# Substitutions in an antibody Fv against a SWIM zinc finger family protein

The target is a SWIM zinc finger family protein from the Rhizobium/Agrobacterium group.

Target sequence: MKITQHHISSLFDERYIERGNQYFEAGMVEFVSIKHDEIIARCMGTRRYKVELWFDGTRLSGKCWCPAFAEFGPCKHMAAVALAVQRGSKSYAPSPIYQAQTAELDAVERRLNRMRKAELIELIWHLANDENEILYFLDGDETKRI

Starting Fv, numbered sequentially along each chain: VH: QVQLQESGPGLVKPSETLSLTCTVSGKSVSGKAWHWVRQAPGKGLEWLGVIDEDLLTEYNTPFTSRLTISVDTSKNQFSLKLSSVTAADTAVYYCARISLVFRGHWGQGTLVTVSS VL: EIVLTQSPDFQSVTPKEKVTITCRASQSVDSFLHWYQQKPDQSPKLLIKHASTLESGIPSRFSGSGSGTDFTLTINSLEAEDAATYYCQQRRSFPFTFGQGTKLEIK

All structures and binding effects are computed predictions rather than measurements.

## Heavy-chain F102Y

When heavy-chain F102Y is introduced into the starting design, predicted binding holds steady. Both rings at this CDR-H3 position lie against target Ala70, Glu133 and Tyr136, and the added hydroxyl gains no hydrogen bond. The starting design remains the running best.

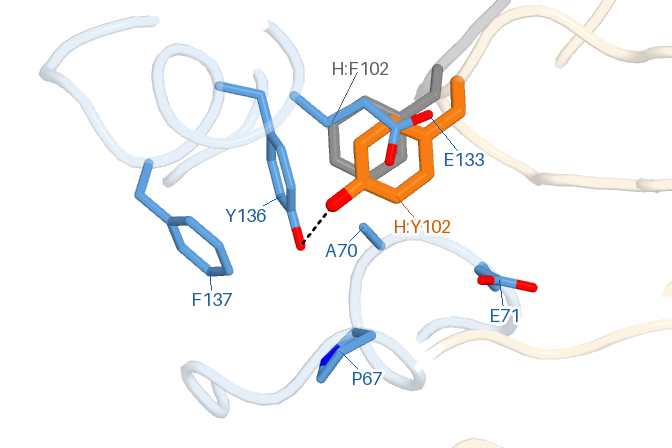
Heavy-chain F102Y, with the old side chain gray, the new one orange and target residues, including Ala70, Glu133 and Tyr136, blue. Each close-up shows one of several predicted models, with close polar atoms joined by dashes; only those that persist from model to model count as bonds in the text.

## Light-chain F96M

The light-chain F96M variant and the running best are predicted to bind about equally. Methionine keeps this CDR-L3 position's contact with target Phe72, suggesting that a flexible hydrophobic chain can replace the ring. The substitution is not kept.

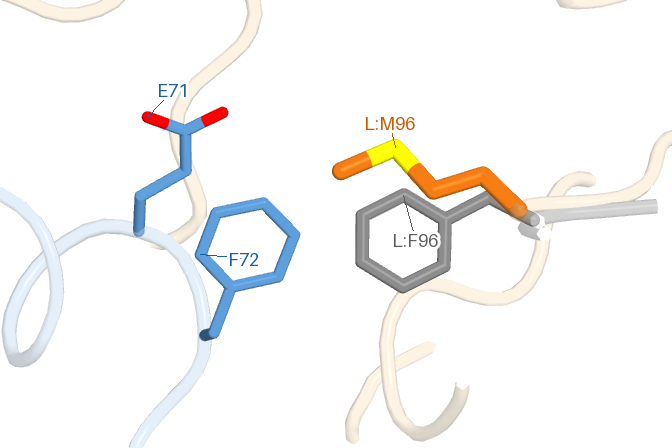
Light-chain F96M beside target Glu71 and Phe72.

## Heavy-chain S99V

If heavy-chain S99V is engineered into this binder, the target is expected to find it a looser partner. Ser99 in CDR-H3 hydrogen-bonds to the backbone of target Ala70. Valine lacks the hydroxyl and may crowd the loop, although the variant cannot be placed reliably. Serine stays.

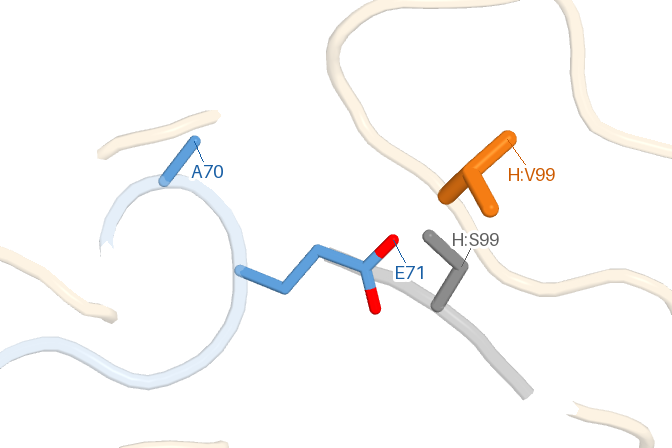
Heavy-chain S99V beside target Ala70 and Glu71.

## Heavy-chain F102R

Engineered into the running best, heavy-chain F102R preserves predicted binding. Arginine still touches target Ala70 but not Glu133 or Tyr136, and heavy-chain Arg97 loses its salt bridge to target Glu133. The contacts do not explain why these losses are tolerated. Phenylalanine stays.

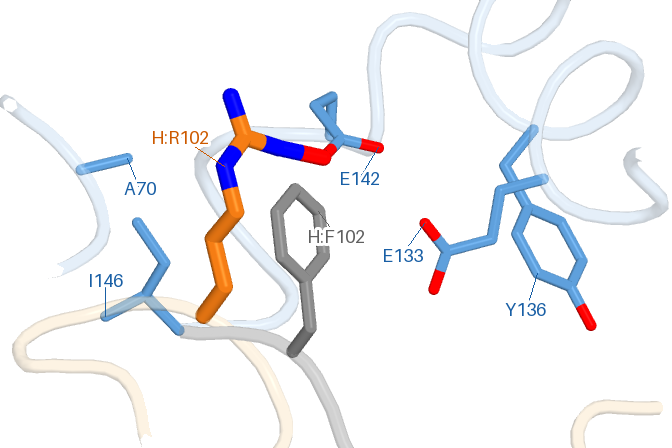
Heavy-chain F102R with target Ala70, Glu133 and Tyr136.

## Light-chain P95Q

The predicted affinity of the light-chain P95Q variant comes out far behind the running best. Pro95 in CDR-L3 has no persistent target contact, and the variant's binding mode is uncertain. Proline's rigid ring may shape the loop so that its neighbors reach the target. Proline is retained.

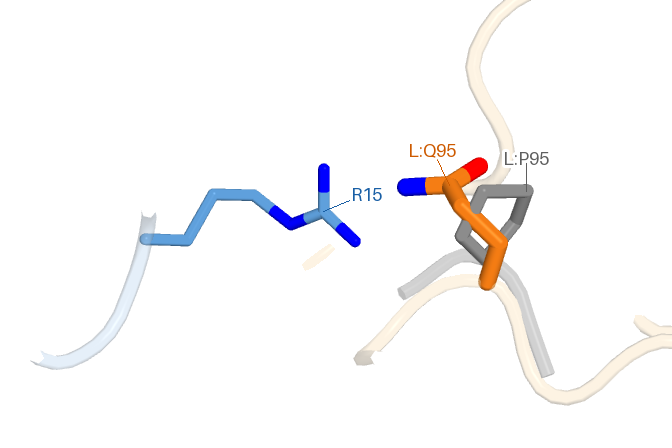
Light-chain P95Q, overlaid on the earlier design's pose, with target Arg15.

## Heavy-chain V101M/light-chain F94Y

When heavy-chain V101M/light-chain F94Y is introduced, predicted binding declines. Heavy-chain Val101 forms a backbone hydrogen bond with target Ala70 and rests against Ala70 and Tyr136. Light-chain Phe94 in CDR-L3 lies on target Arg15 and Tyr16, its backbone bonding to Asp13. Without a dependable model or separate variants, neither substitution can be blamed. Both are dropped.

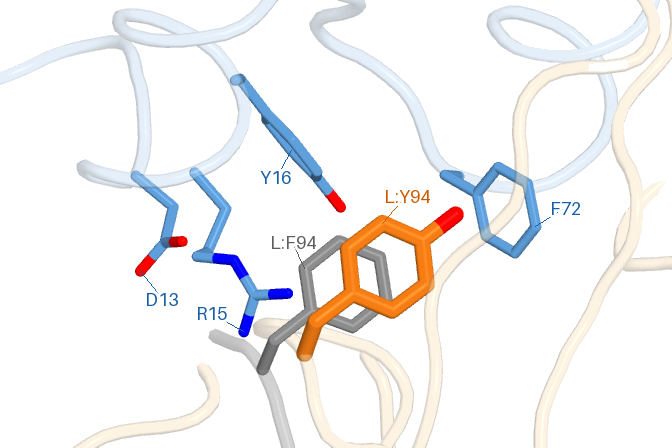
Light-chain F94Y with target Asp13, Arg15 and Tyr16.

## Heavy-chain L100I/light-chain R92L

Against the running best, the heavy-chain L100I/light-chain R92L variant is predicted to bind far more weakly. Heavy-chain Leu100 pairs its backbone with target Ala70 and Glu71 and contacts Phe72, while light-chain Arg92 hydrogen-bonds to the backbone of target Ser10. Isoleucine's branch near the backbone may disturb that pairing, and leucine lacks arginine's polar tip, but the variant's placement is too uncertain to tell. Neither is kept.

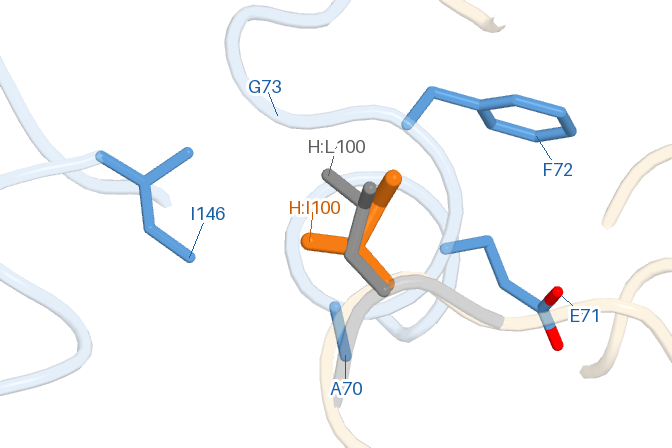
Heavy-chain L100I, overlaid on the earlier design's pose, with target Ala70, Glu71 and Phe72.

## Light-chain R91A

With light-chain R91A, the binder is expected to become a tighter partner. Arg91 in CDR-L3 hydrogen-bonds to the backbone of target Glu71, whereas alanine only grazes target Phe72. Elsewhere, heavy-chain Ala33 exchanges packing against target Glu71 for a backbone hydrogen bond, and heavy-chain Ser99 gains contact with that glutamate. Removing a bulky side chain may let the heavy-chain loops settle more closely. This variant becomes the running best.

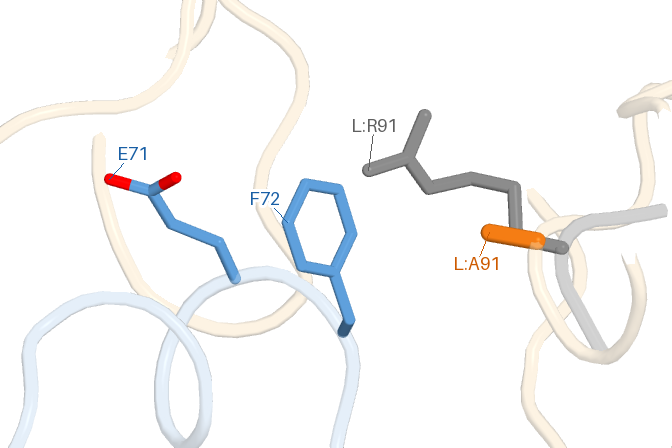
Light-chain R91A beside target Glu71 and Phe72.

## Heavy-chain H35L/E58Y

Engineered into the running best, heavy-chain H35L/E58Y greatly loosens predicted binding. His35 in CDR-H1 touches target Phe72, and Glu58 in CDR-H2 forms salt bridges with target Arg15 and Arg19. Neutral tyrosine cannot replace that charge pairing, but either substitution may contribute, and no reliable complex emerges. Both are discarded.

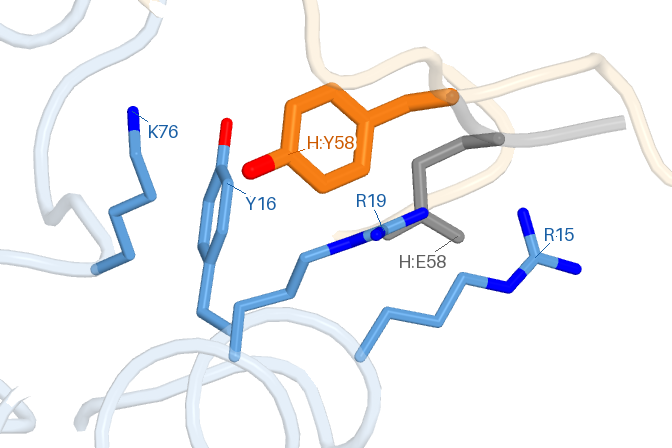
Heavy-chain E58Y with target Arg15, Tyr16 and Arg19.

## Heavy-chain D54Q/light-chain F96L

The computed affinity of the heavy-chain D54Q/light-chain F96L variant falls far behind the running best. Asp54 in CDR-H2 hydrogen-bonds to target Tyr23, Thr46 and His77 and forms a salt bridge with Lys76, while light-chain Phe96 meets target Phe72. The longer, uncharged glutamine probably fits this polar network poorly, though the variant's contacts are unresolved. The pair is not kept.

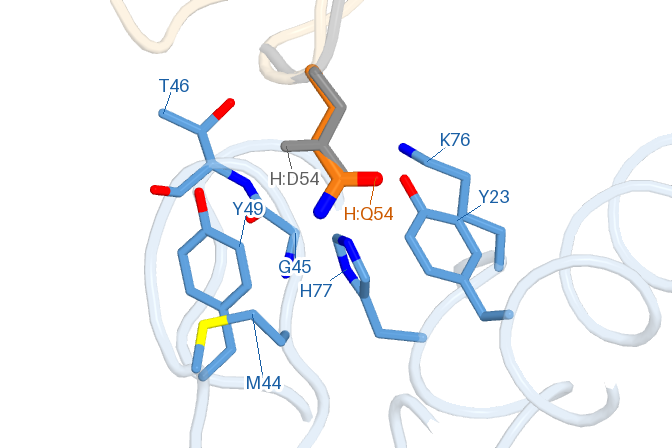
Heavy-chain D54Q, overlaid on the earlier design's pose, with target Tyr23, Thr46, Lys76 and His77.

## Heavy-chain A33H

When heavy-chain A33H is introduced, predicted binding declines sharply. Ala33 in CDR-H1 sits against target Phe72, its backbone bonding to target Glu71. The variant has no trustworthy pose, but a rigid, polar imidazole may fit badly beside the target's hydrophobic ring. The running best is unchanged.

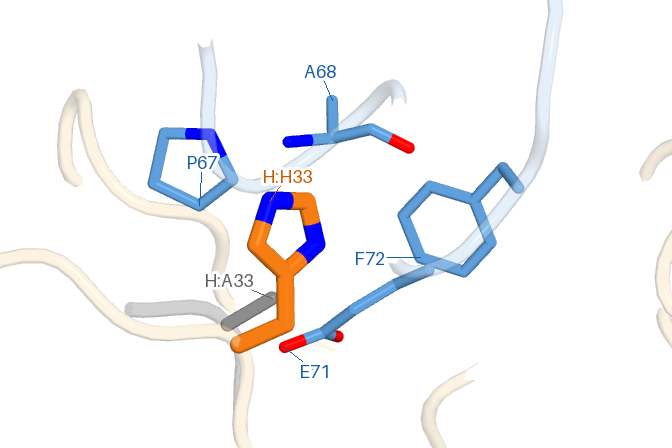
Heavy-chain A33H with target Pro67, Ala68, Glu71 and Phe72.

## Light-chain F96L

Versus the running best, light-chain F96L alone is predicted to bind more weakly. Leucine loses the steady contact with target Phe72 that phenylalanine and methionine make, perhaps through its shorter reach. The decline is smaller than with heavy-chain D54Q included, suggesting that D54Q carries its own cost. Phenylalanine stays.

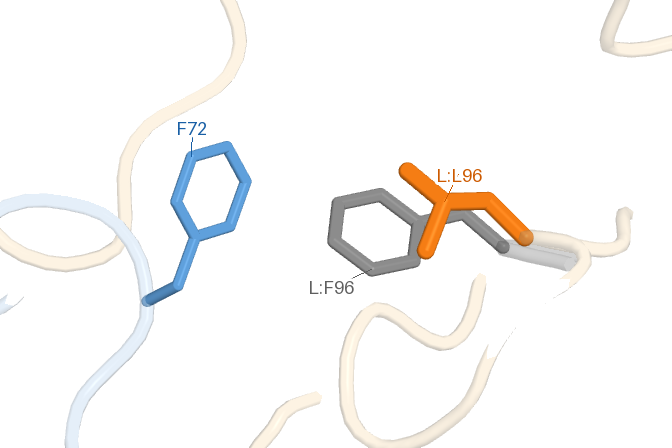
Light-chain F96L beside target Phe72.

## Heavy-chain A33L/L56D

If heavy-chain A33L/L56D is engineered in, the target is expected to find the binder a tighter partner. Heavy-chain Leu33 contacts target Pro67 and Ala68 as well as Glu71 and Phe72, a largely nonpolar patch that plausibly suits leucine better than histidine. In CDR-H2, Leu56 only rests against target Arg19, Tyr23 and Lys76, whereas aspartate forms salt bridges with the basic residues and hydrogen-bonds to the tyrosine.

Elsewhere, heavy-chain Thr61 gains a hydrogen bond to target Arg15. Heavy-chain Glu53 loses its salt bridge to target Lys76, and heavy-chain Ser99 and Leu100 lose hydrogen bonds to target Ala70. Neither substitution can be credited alone, and both join light-chain R91A in the running best.

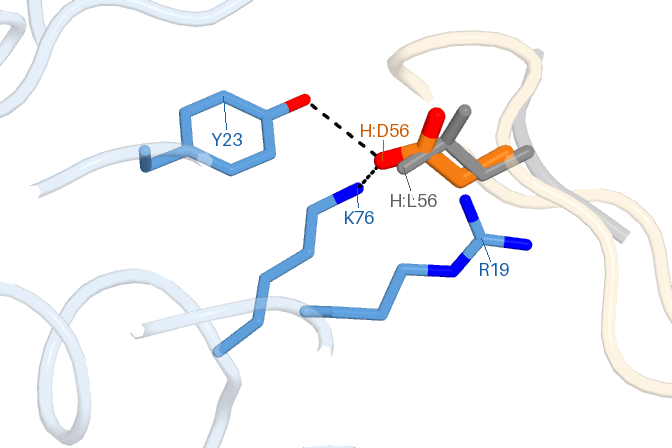
Heavy-chain L56D with target Arg19, Tyr23 and Lys76.

## Heavy-chain V101R

Engineered into the running best, heavy-chain V101R tightens predicted binding. In this background, Val101 of CDR-H3 touches only target Tyr136. Arginine lies along target Ala70 and Tyr136 and hydrogen-bonds to Tyr136 and the backbones of Phe69 and Ala70, so its length and polar tip both appear useful. Heavy-chain Ile98 and light-chain Ala91 also gain packing against target Phe72, although the light chain loses contacts with target Leu11 and Pro74. The substitution is carried forward.

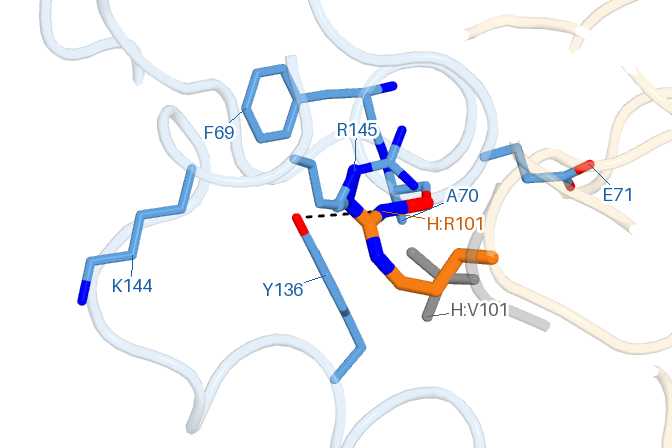
Heavy-chain V101R with target Phe69, Ala70 and Tyr136.

## Light-chain F32Y/F96L

The predicted affinity of the light-chain F32Y/F96L variant comes out about even with the running best. Tyr32 in CDR-L1 keeps phenylalanine's contact with target Ile146. Light-chain Leu96 only brushes target Phe72, which also loses contact with heavy-chain Leu33 and light-chain Ala91. The contacts do not explain why F96L is tolerated here; the tyrosine or the changed background may compensate. The pair is not adopted.

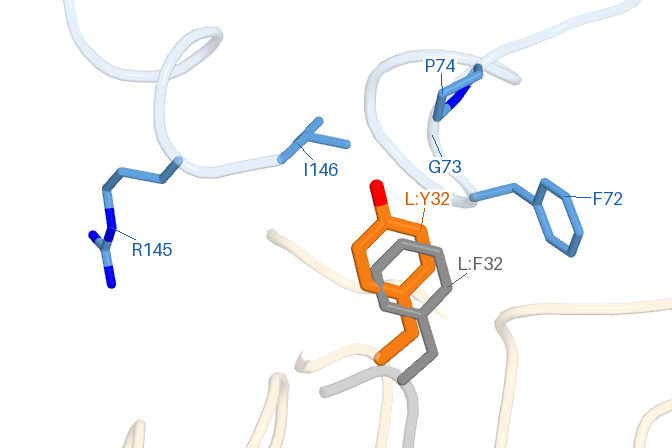
Light-chain F32Y with target Pro74 and Ile146.

## The resulting design and the target's preferences

The best design combines heavy-chain A33L/L56D/V101R with light-chain R91A. It is predicted to bind far better than the starting design, and its interface is modelled with confidence.

Final sequence: VH: QVQLQESGPGLVKPSETLSLTCTVSGKSVSGKLWHWVRQAPGKGLEWLGVIDEDLDTEYNTPFTSRLTISVDTSKNQFSLKLSSVTAADTAVYYCARISLRFRGHWGQGTLVTVSS VL: EIVLTQSPDFQSVTPKEKVTITCRASQSVDSFLHWYQQKPDQSPKLLIKHASTLESGIPSRFSGSGSGTDFTLTINSLEAEDAATYYCQQARSFPFTFGQGTKLEIK

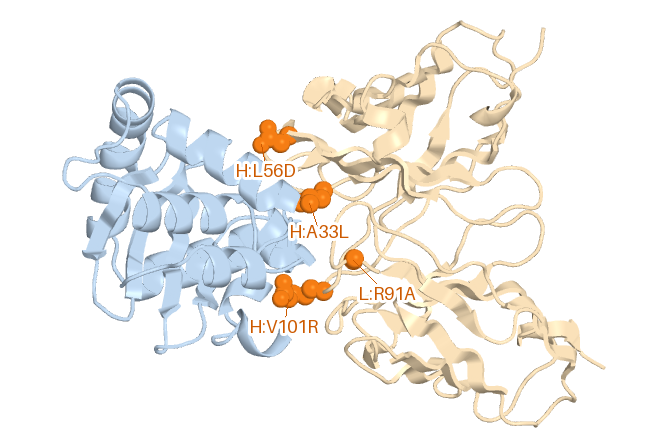
The final complex, with the target pale blue, the binder pale orange and side chains that differ from the start as orange spheres.

The predictions favor an acidic CDR-H2, with heavy-chain Asp52, Asp54, Asp56 and Glu58 facing target Arg15, Arg19 and Lys76. Basic heavy-chain Lys27, Lys32 and Arg97 complement target Glu71, Glu131 and Glu133. Around target Phe72, the models favor nonpolar side chains: heavy-chain Leu33, Ile98 and Leu100, light-chain Phe96 and a small residue at light-chain position 91. Heavy-chain position 101 suits a long hydrogen-bond donor, while position 102 tolerates phenylalanine, tyrosine or arginine.

The predictions disfavor histidine at heavy-chain position 33, valine at heavy-chain position 99, glutamine in place of light-chain Pro95 and, depending on context, leucine at light-chain position 96. Paired substitutions also suggest caution at heavy-chain His35, Asp54, Glu58 and Leu100 and light-chain Arg92 and Phe94, although none of these is tested alone.